Tuning a nanobody against a MucR family regulator

How does a binder grip a surface made mostly of loops? The target is a MucR family transcriptional regulator from Rhodobacterales, possibly just one domain of it. The site combines two loop segments with the edge of a helix, and it mixes valines and prolines with charged side chains and exposed backbone. A binder has to cover the greasy parts without stranding the polar groups beside them. All structures here are models, so every effect on binding is a prediction and not a measurement.

The target sequence: MSGTGAGDGSGRGLRPRPAVPVETSVTPDYIICLETGRKLVLLRRHLRERLNLTPEEYRRKWGLPPEYPMAAPNYARKRAQIYP

The starting nanobody, 125 residues long: DVQLVESGGGSVQAGGSLRLSCAASGKTLRNYIMGWFRQAPGKEREGVAAGAFLIGRTYYADSVKGRFTVSLDNAENTVYLQMNSLKPEDTALYYCAARQPGGGGIFSDLSDYYWGQGTQVTVSS

The two are predicted to dock like this:
Amino acid sequence: MSGTGAGDGSGRGLRPRPAVPVETSVTPDYIICLETGRKLVLLRRHLRERLNLTPEEYRRKWGLPPEYPMAAPNYARKRAQIYP
Amino acid sequence: DVQLVESGGGSVQAGGSLRLSCAASGKTLRNYIMGWFRQAPGKEREGVAAGAFLIGRTYYADSVKGRFTVSLDNAENTVYLQMNSLKPEDTALYYCAARQPGGGGIFSDLSDYYWGQGTQVTVSS
């Protein structure tokens, strides 16, 4: 069964294998980095500090949609409630 | 414990359309991987479509790609399966299912899904 074709952007060239399936990599409380397998609340910080990647480079590398989050959804929602 | 209620099933002529709905109370469906599965008599239950809405992706079986669309209405906490260009071979009992992300493959690991009761879709020629 093809799990990646519908409505998705596509990466150019061959992609390496991610540490976990992309479809399960985001939970409300954490994101699993596809490069390292680490569970993180703040993916953007991890990409910058450990991998020297921008979010755009990361999304392109892994064929991720623009809405793929860079922070755990519950964290992002809580911050938005603090700064309405 | 996610309680899922499907609706929208029925009979339609080949080439027609139906929209299935799957609603829940008490649990926010956007936080789950939502799947649609179907089972015809004498066949195994198969994955049809799924939404991983936290990452903005949808997935489809090859047999329905281009004809079926899964979507989420956050305000109504309802997931839909729009089925267009229906064929007799689409006749089946259709199930809505929800699972938490962070586990294994969405169509190959069914053990952690919460299942609805199913809604019958019948497509006549």

Numbering runs sequentially along each chain and follows no antibody scheme. In the starting model, the binder's CDR1 touches target P28, CDR2 lies along target residues 22 to 28 and reaches a second loop near P65, and CDR3 hydrogen bonds to target T24. Each candidate carries one mutation and is compared with the template, the best design up to that point.

1. What happens when one positive residue replaces another in CDR2? R57K is predicted to leave binding about the same. Arginine hydrogen bonds to the backbone of target G63 and rests against P65, while lysine keeps only the P65 contact. That hydrogen bond therefore seems to add little, perhaps because water can stand in for it. The template keeps R57.

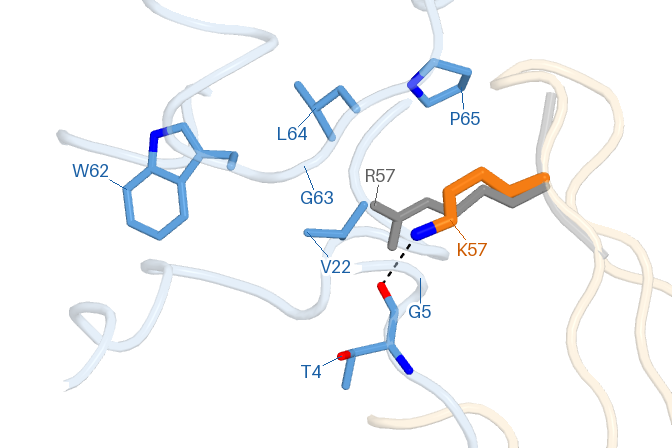
R57K near target G63, L64 and P65, with the old side chain in gray, the new one in orange and target residues in blue. The close-ups each come from a single predicted structure, whose polar contacts are dashed; some don't hold up in repeat predictions, and the text doesn't count them.

2. What does trading an aromatic ring for an acid do at CDR2 position 59? For Y59D, predicted binding is essentially unchanged. Tyrosine lies against target G3, T4 and E23. Aspartate gives up that packing and puts a negative charge near E23, and binder R57 also loses its hold on G63 and P65. These contacts do not explain why the candidate fares no worse. Y59 stays.

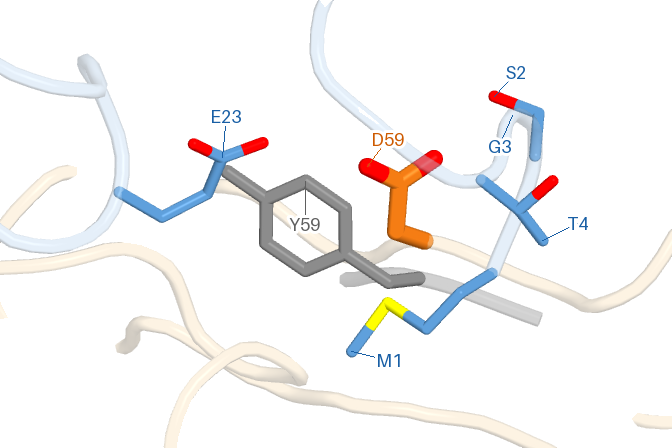
Y59D beside target G3, T4 and E23.

3. How does the site respond to a negative charge in CDR1? N31D is predicted to boost binding. Asparagine sits against target P28, and aspartate, with nearly the same shape, keeps that contact while forming a salt bridge with target R77 on the helix. The new charge pair is the likely source of the gain. It apparently outweighs binder R30 now lying near the similarly charged R77, and the loss of packing from binder I33, Y59 and P101 to target T24, G3 and V26, respectively. This candidate becomes the template.

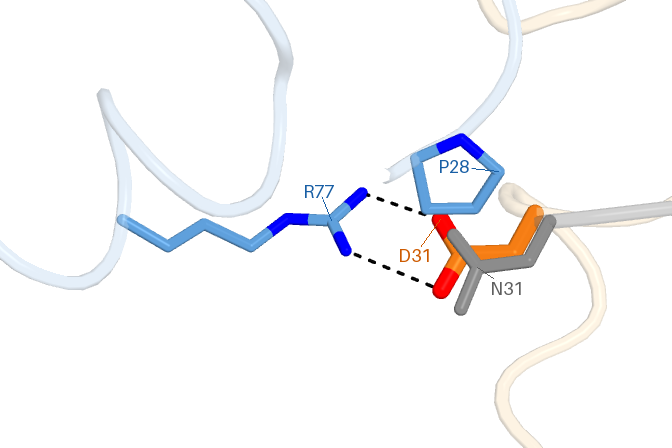
N31D with target P28 and R77.

4. What if leucine replaces the proline in CDR3? P101L is predicted to diminish binding sharply. The template's proline rests on target T27, but with leucine the nanobody has no reliable placement on the target, so there are no new contacts to read. The longer side chain may simply not fit where the loops meet. The mutation is dropped.

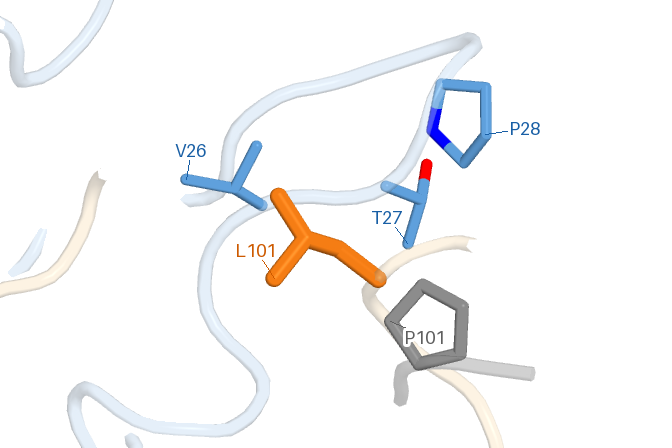
P101L next to target V26, T27 and P28.

5. Does the length of the hydrophobic side chain at CDR2 position 54 matter? L54V is predicted to diminish binding severely. Leucine nestles against target V26, T27, P28 and P73, spanning loop and helix, whereas the valine candidate yields no trustworthy complex. Being one carbon shorter and branched closer to the backbone, valine probably cannot fill the same space. L54 remains.

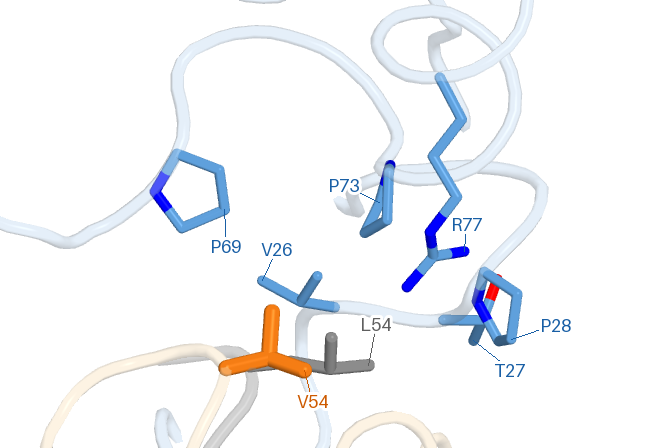
L54V among target V26, T27, P28 and P73.

6. What comes of giving a CDR3 glycine a polar side chain? G102N makes no appreciable difference to predicted binding. Glycine only grazes target T24 in this template, and asparagine does the same. Binder P101 regains contact with target V26, but the new amide finds no partner, and the template keeps its glycine.

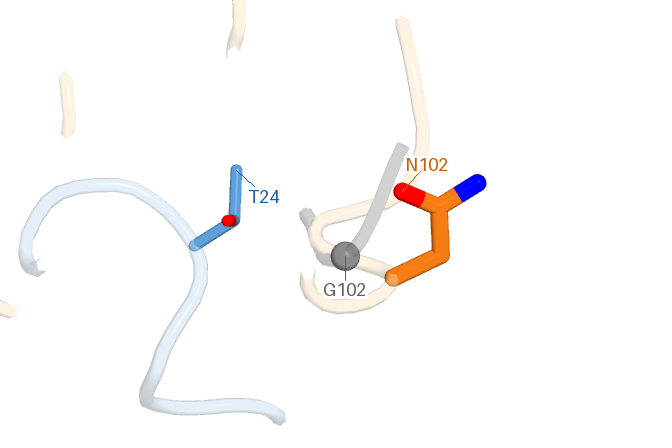
G102N near target T24.

7. How does proline fare at position 54? A large loss is the forecast: L54P is predicted to diminish binding so much that no dependable pose emerges. Proline is nonpolar, but its ring folds back onto the backbone. It probably lacks leucine's reach across target V26, T27, P28 and P73, and it may reshape CDR2 as well. The template is unchanged.

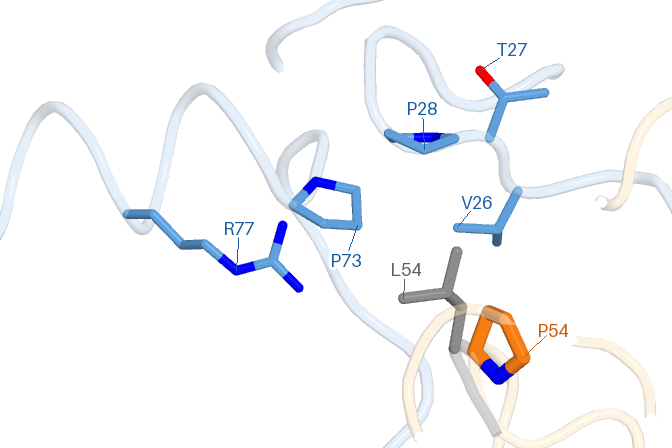
L54P with target V26, T27, P28 and P73.

8. What is the effect of removing a positive charge from CDR1? R30V is predicted to hold binding roughly level. Binder R30 sits near target R77, where the two charges should repel, and valine removes that pairing while only brushing R77. Either the repulsion is mild or arginine offers something that offsets it. R30 is kept.

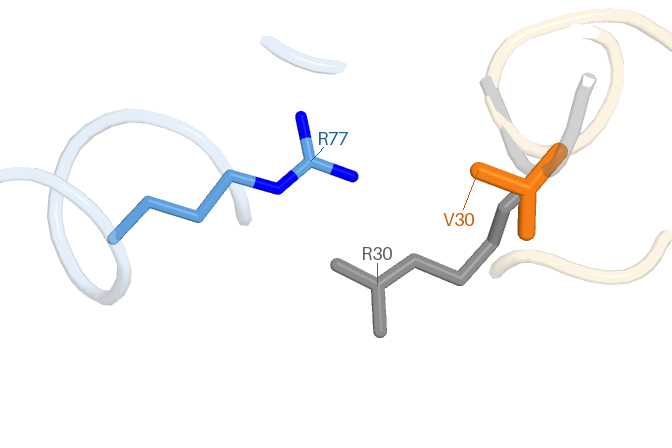
R30V beside target R77.

9. What does a long, flexible side chain do farther along CDR3? With G104M, predicted binding stays about where it is. Glycine skims target T24, and methionine skims both P21 and T24 without settling against either. A hydrophobic side chain helps when it is buried, and this one seems to find nowhere to go. The template retains G104.

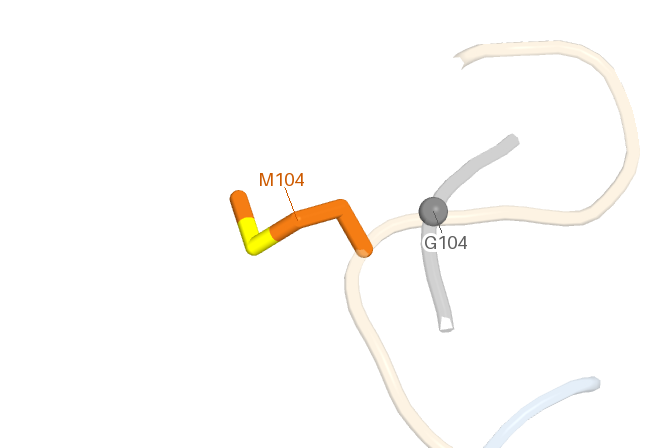
G104M, with no target residue close enough to be drawn.

10. Is leucine interchangeable with its isomer at position 54? L54I is predicted to diminish binding drastically. Leucine's contacts with target V26, T27, P28 and P73 give way to a complex that cannot be modeled with confidence. Isoleucine has the same atoms and is similarly greasy, but it branches next to the backbone, as valine does. This suggests that the position selects for shape as well as hydrophobicity. Leucine stays.

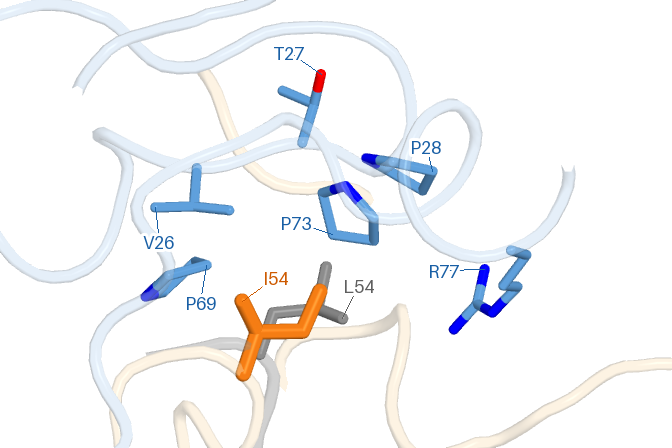
L54I among target V26, T27, P28 and P73.

11. What follows when histidine replaces a CDR2 glycine? G56H is predicted to boost binding. Glycine makes only glancing contact with target P65 and E67, while the histidine ring lies against E67. Elsewhere, binder I33 and P101 regain their packing on target T24 and V26, and binder R57 loses a contact with target V22. The ring plausibly fills an empty spot and helps seat the other loops. This candidate is the new template, carrying D31 and H56.

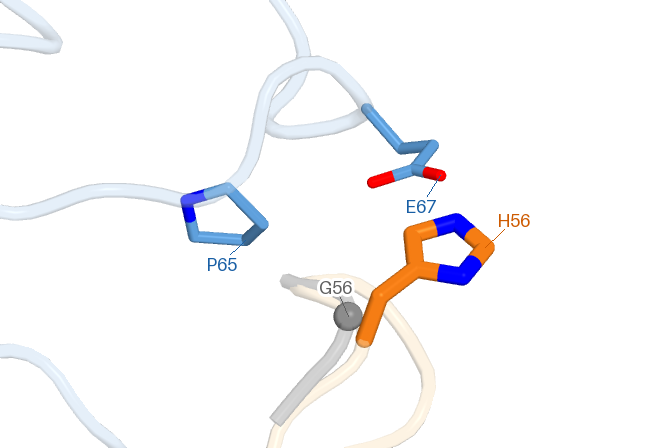
G56H next to target P65 and E67.

12. How does lysine compare with that histidine? H56K is predicted to diminish binding. Both side chains pack against target E67, and lysine forms no salt bridge despite its opposite charge. The contacts alone do not account for the difference, though a rigid, flat ring may sit here more readily than a flexible chain. H56 is retained.

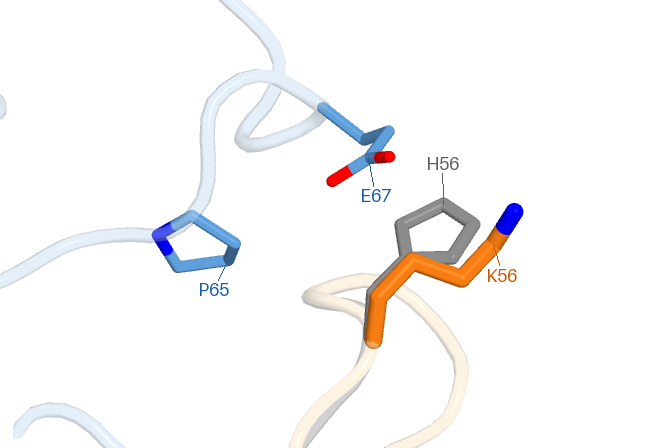
H56K next to target P65 and E67.

13. What happens when a small CDR2 residue becomes larger and polar? A52N is predicted to diminish binding steeply. Alanine only just reaches target E23, yet with asparagine the model no longer finds a convincing way to dock. A light contact need not mean spare room: the amide may crowd the target loop or disturb CDR2 itself. The template keeps A52.

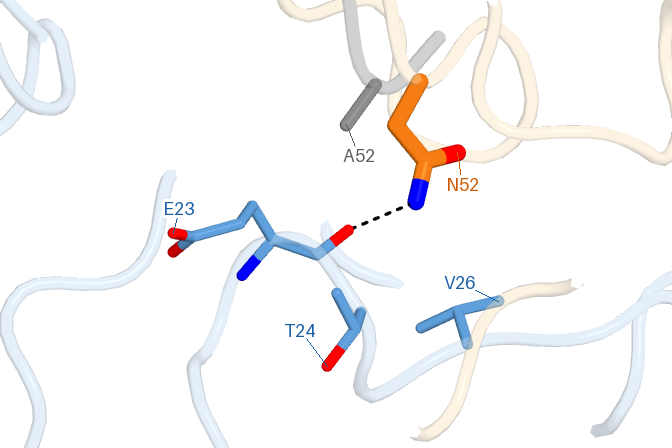
A52N near target E23, T24 and V26.

14. What does a small polar residue do at position 30? R30S is predicted to diminish binding. Like valine, serine removes the positive charge near target R77 and scarcely touches that residue, so the contacts leave the loss unexplained. The two mutations are tried on different templates, but neither suggests that relieving this repulsion is enough to help. R30 stays.

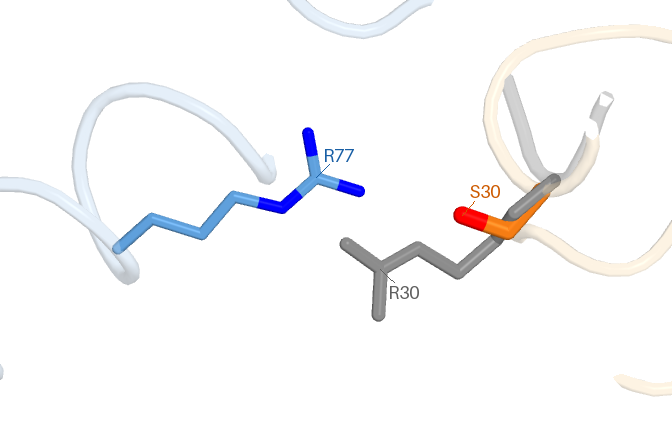
R30S beside target R77.

15. How does an aromatic ring behave at position 54? L54Y is predicted to diminish binding greatly, leaving no credible bound arrangement. Tyrosine is probably too bulky for the space that leucine occupies against target V26, T27, P28 and P73. Together with the smaller and equal-sized replacements, it points to a closely fitted niche. The mutation is discarded.

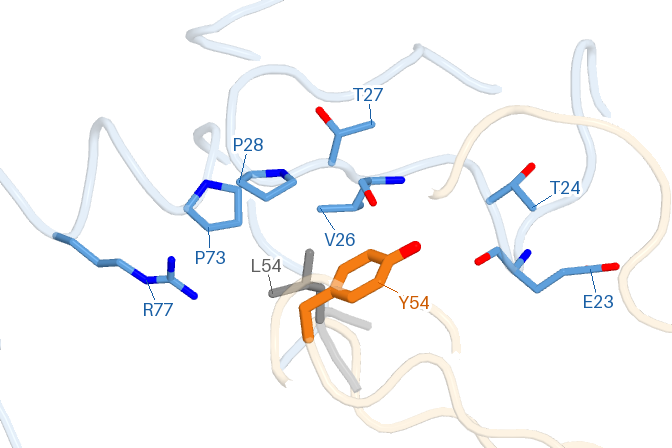
L54Y laid onto the template's pose, with target V26, T27, P28 and P73 among the residues drawn.

16. What if position 101 has no side chain at all? P101G is predicted to boost binding. Proline packs against target V26 and T27, while glycine only lightly touches target T24, V26, T27 and Y30. The likely benefit lies farther along CDR3: binder G103 now bonds to T24 backbone to backbone, replacing its earlier hydrogen bond, and the backbone of G104 adds another bond to T24. Glycine probably gives the loop the room and freedom to settle, which also fits the poor showing of bulky leucine here. This candidate becomes the template.

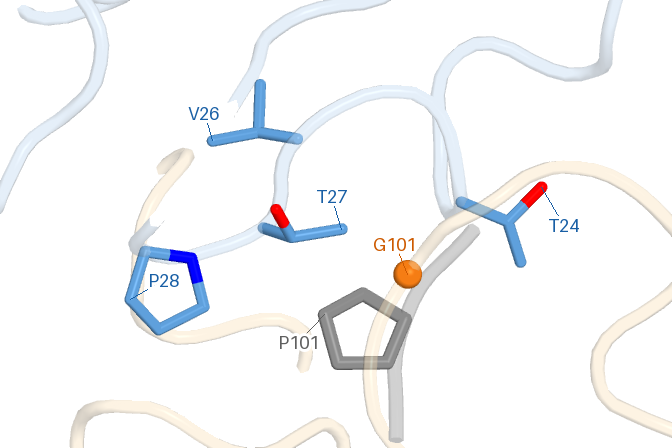
P101G with target T24, V26, T27 and P28.

The best design overall combines N31D, G56H and P101G. It is predicted to bind far better than the starting nanobody, and its interface is modeled with confidence.

Its sequence: DVQLVESGGGSVQAGGSLRLSCAASGKTLRDYIMGWFRQAPGKEREGVAAGAFLIHRTYYADSVKGRFTVSLDNAENTVYLQMNSLKPEDTALYYCAARQGGGGGIFSDLSDYYWGQGTQVTVSS

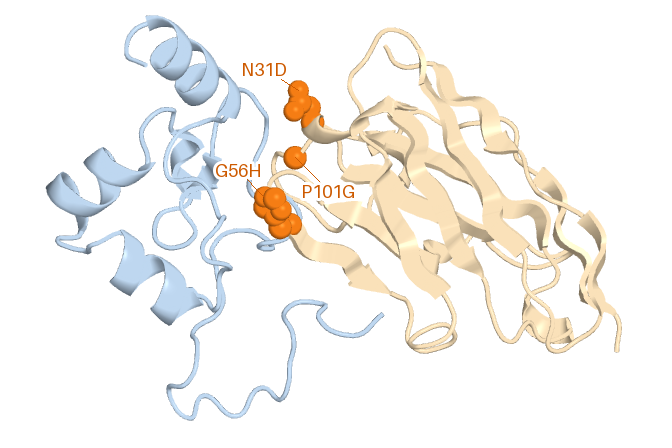
The final complex, with the target in pale blue, the binder in pale orange and the side chains that differ from the start as orange spheres.

What does this target want from a binder? The predictions favor a hydrophobic center in CDR2, with leucine at 54 against target V26, T27, P28 and P73, and I55, never varied here, against target V22, E23, V26 and Y68. Around it, they favor aspartate at 31 to pair with target R77 and histidine at 56 to lie on target E67. In CDR3, they favor glycine at 101, with the backbone of residues 102 to 104 hydrogen bonding to target T24.

Binder positions 57, 59, 102 and 104 each tolerate the one replacement tried, without predicted gain. The models argue against valine, isoleucine, proline or tyrosine at 54, and against added bulk at 52 or 101. They also disfavor lysine at 56 and serine at 30, even though both look attractive on charge alone.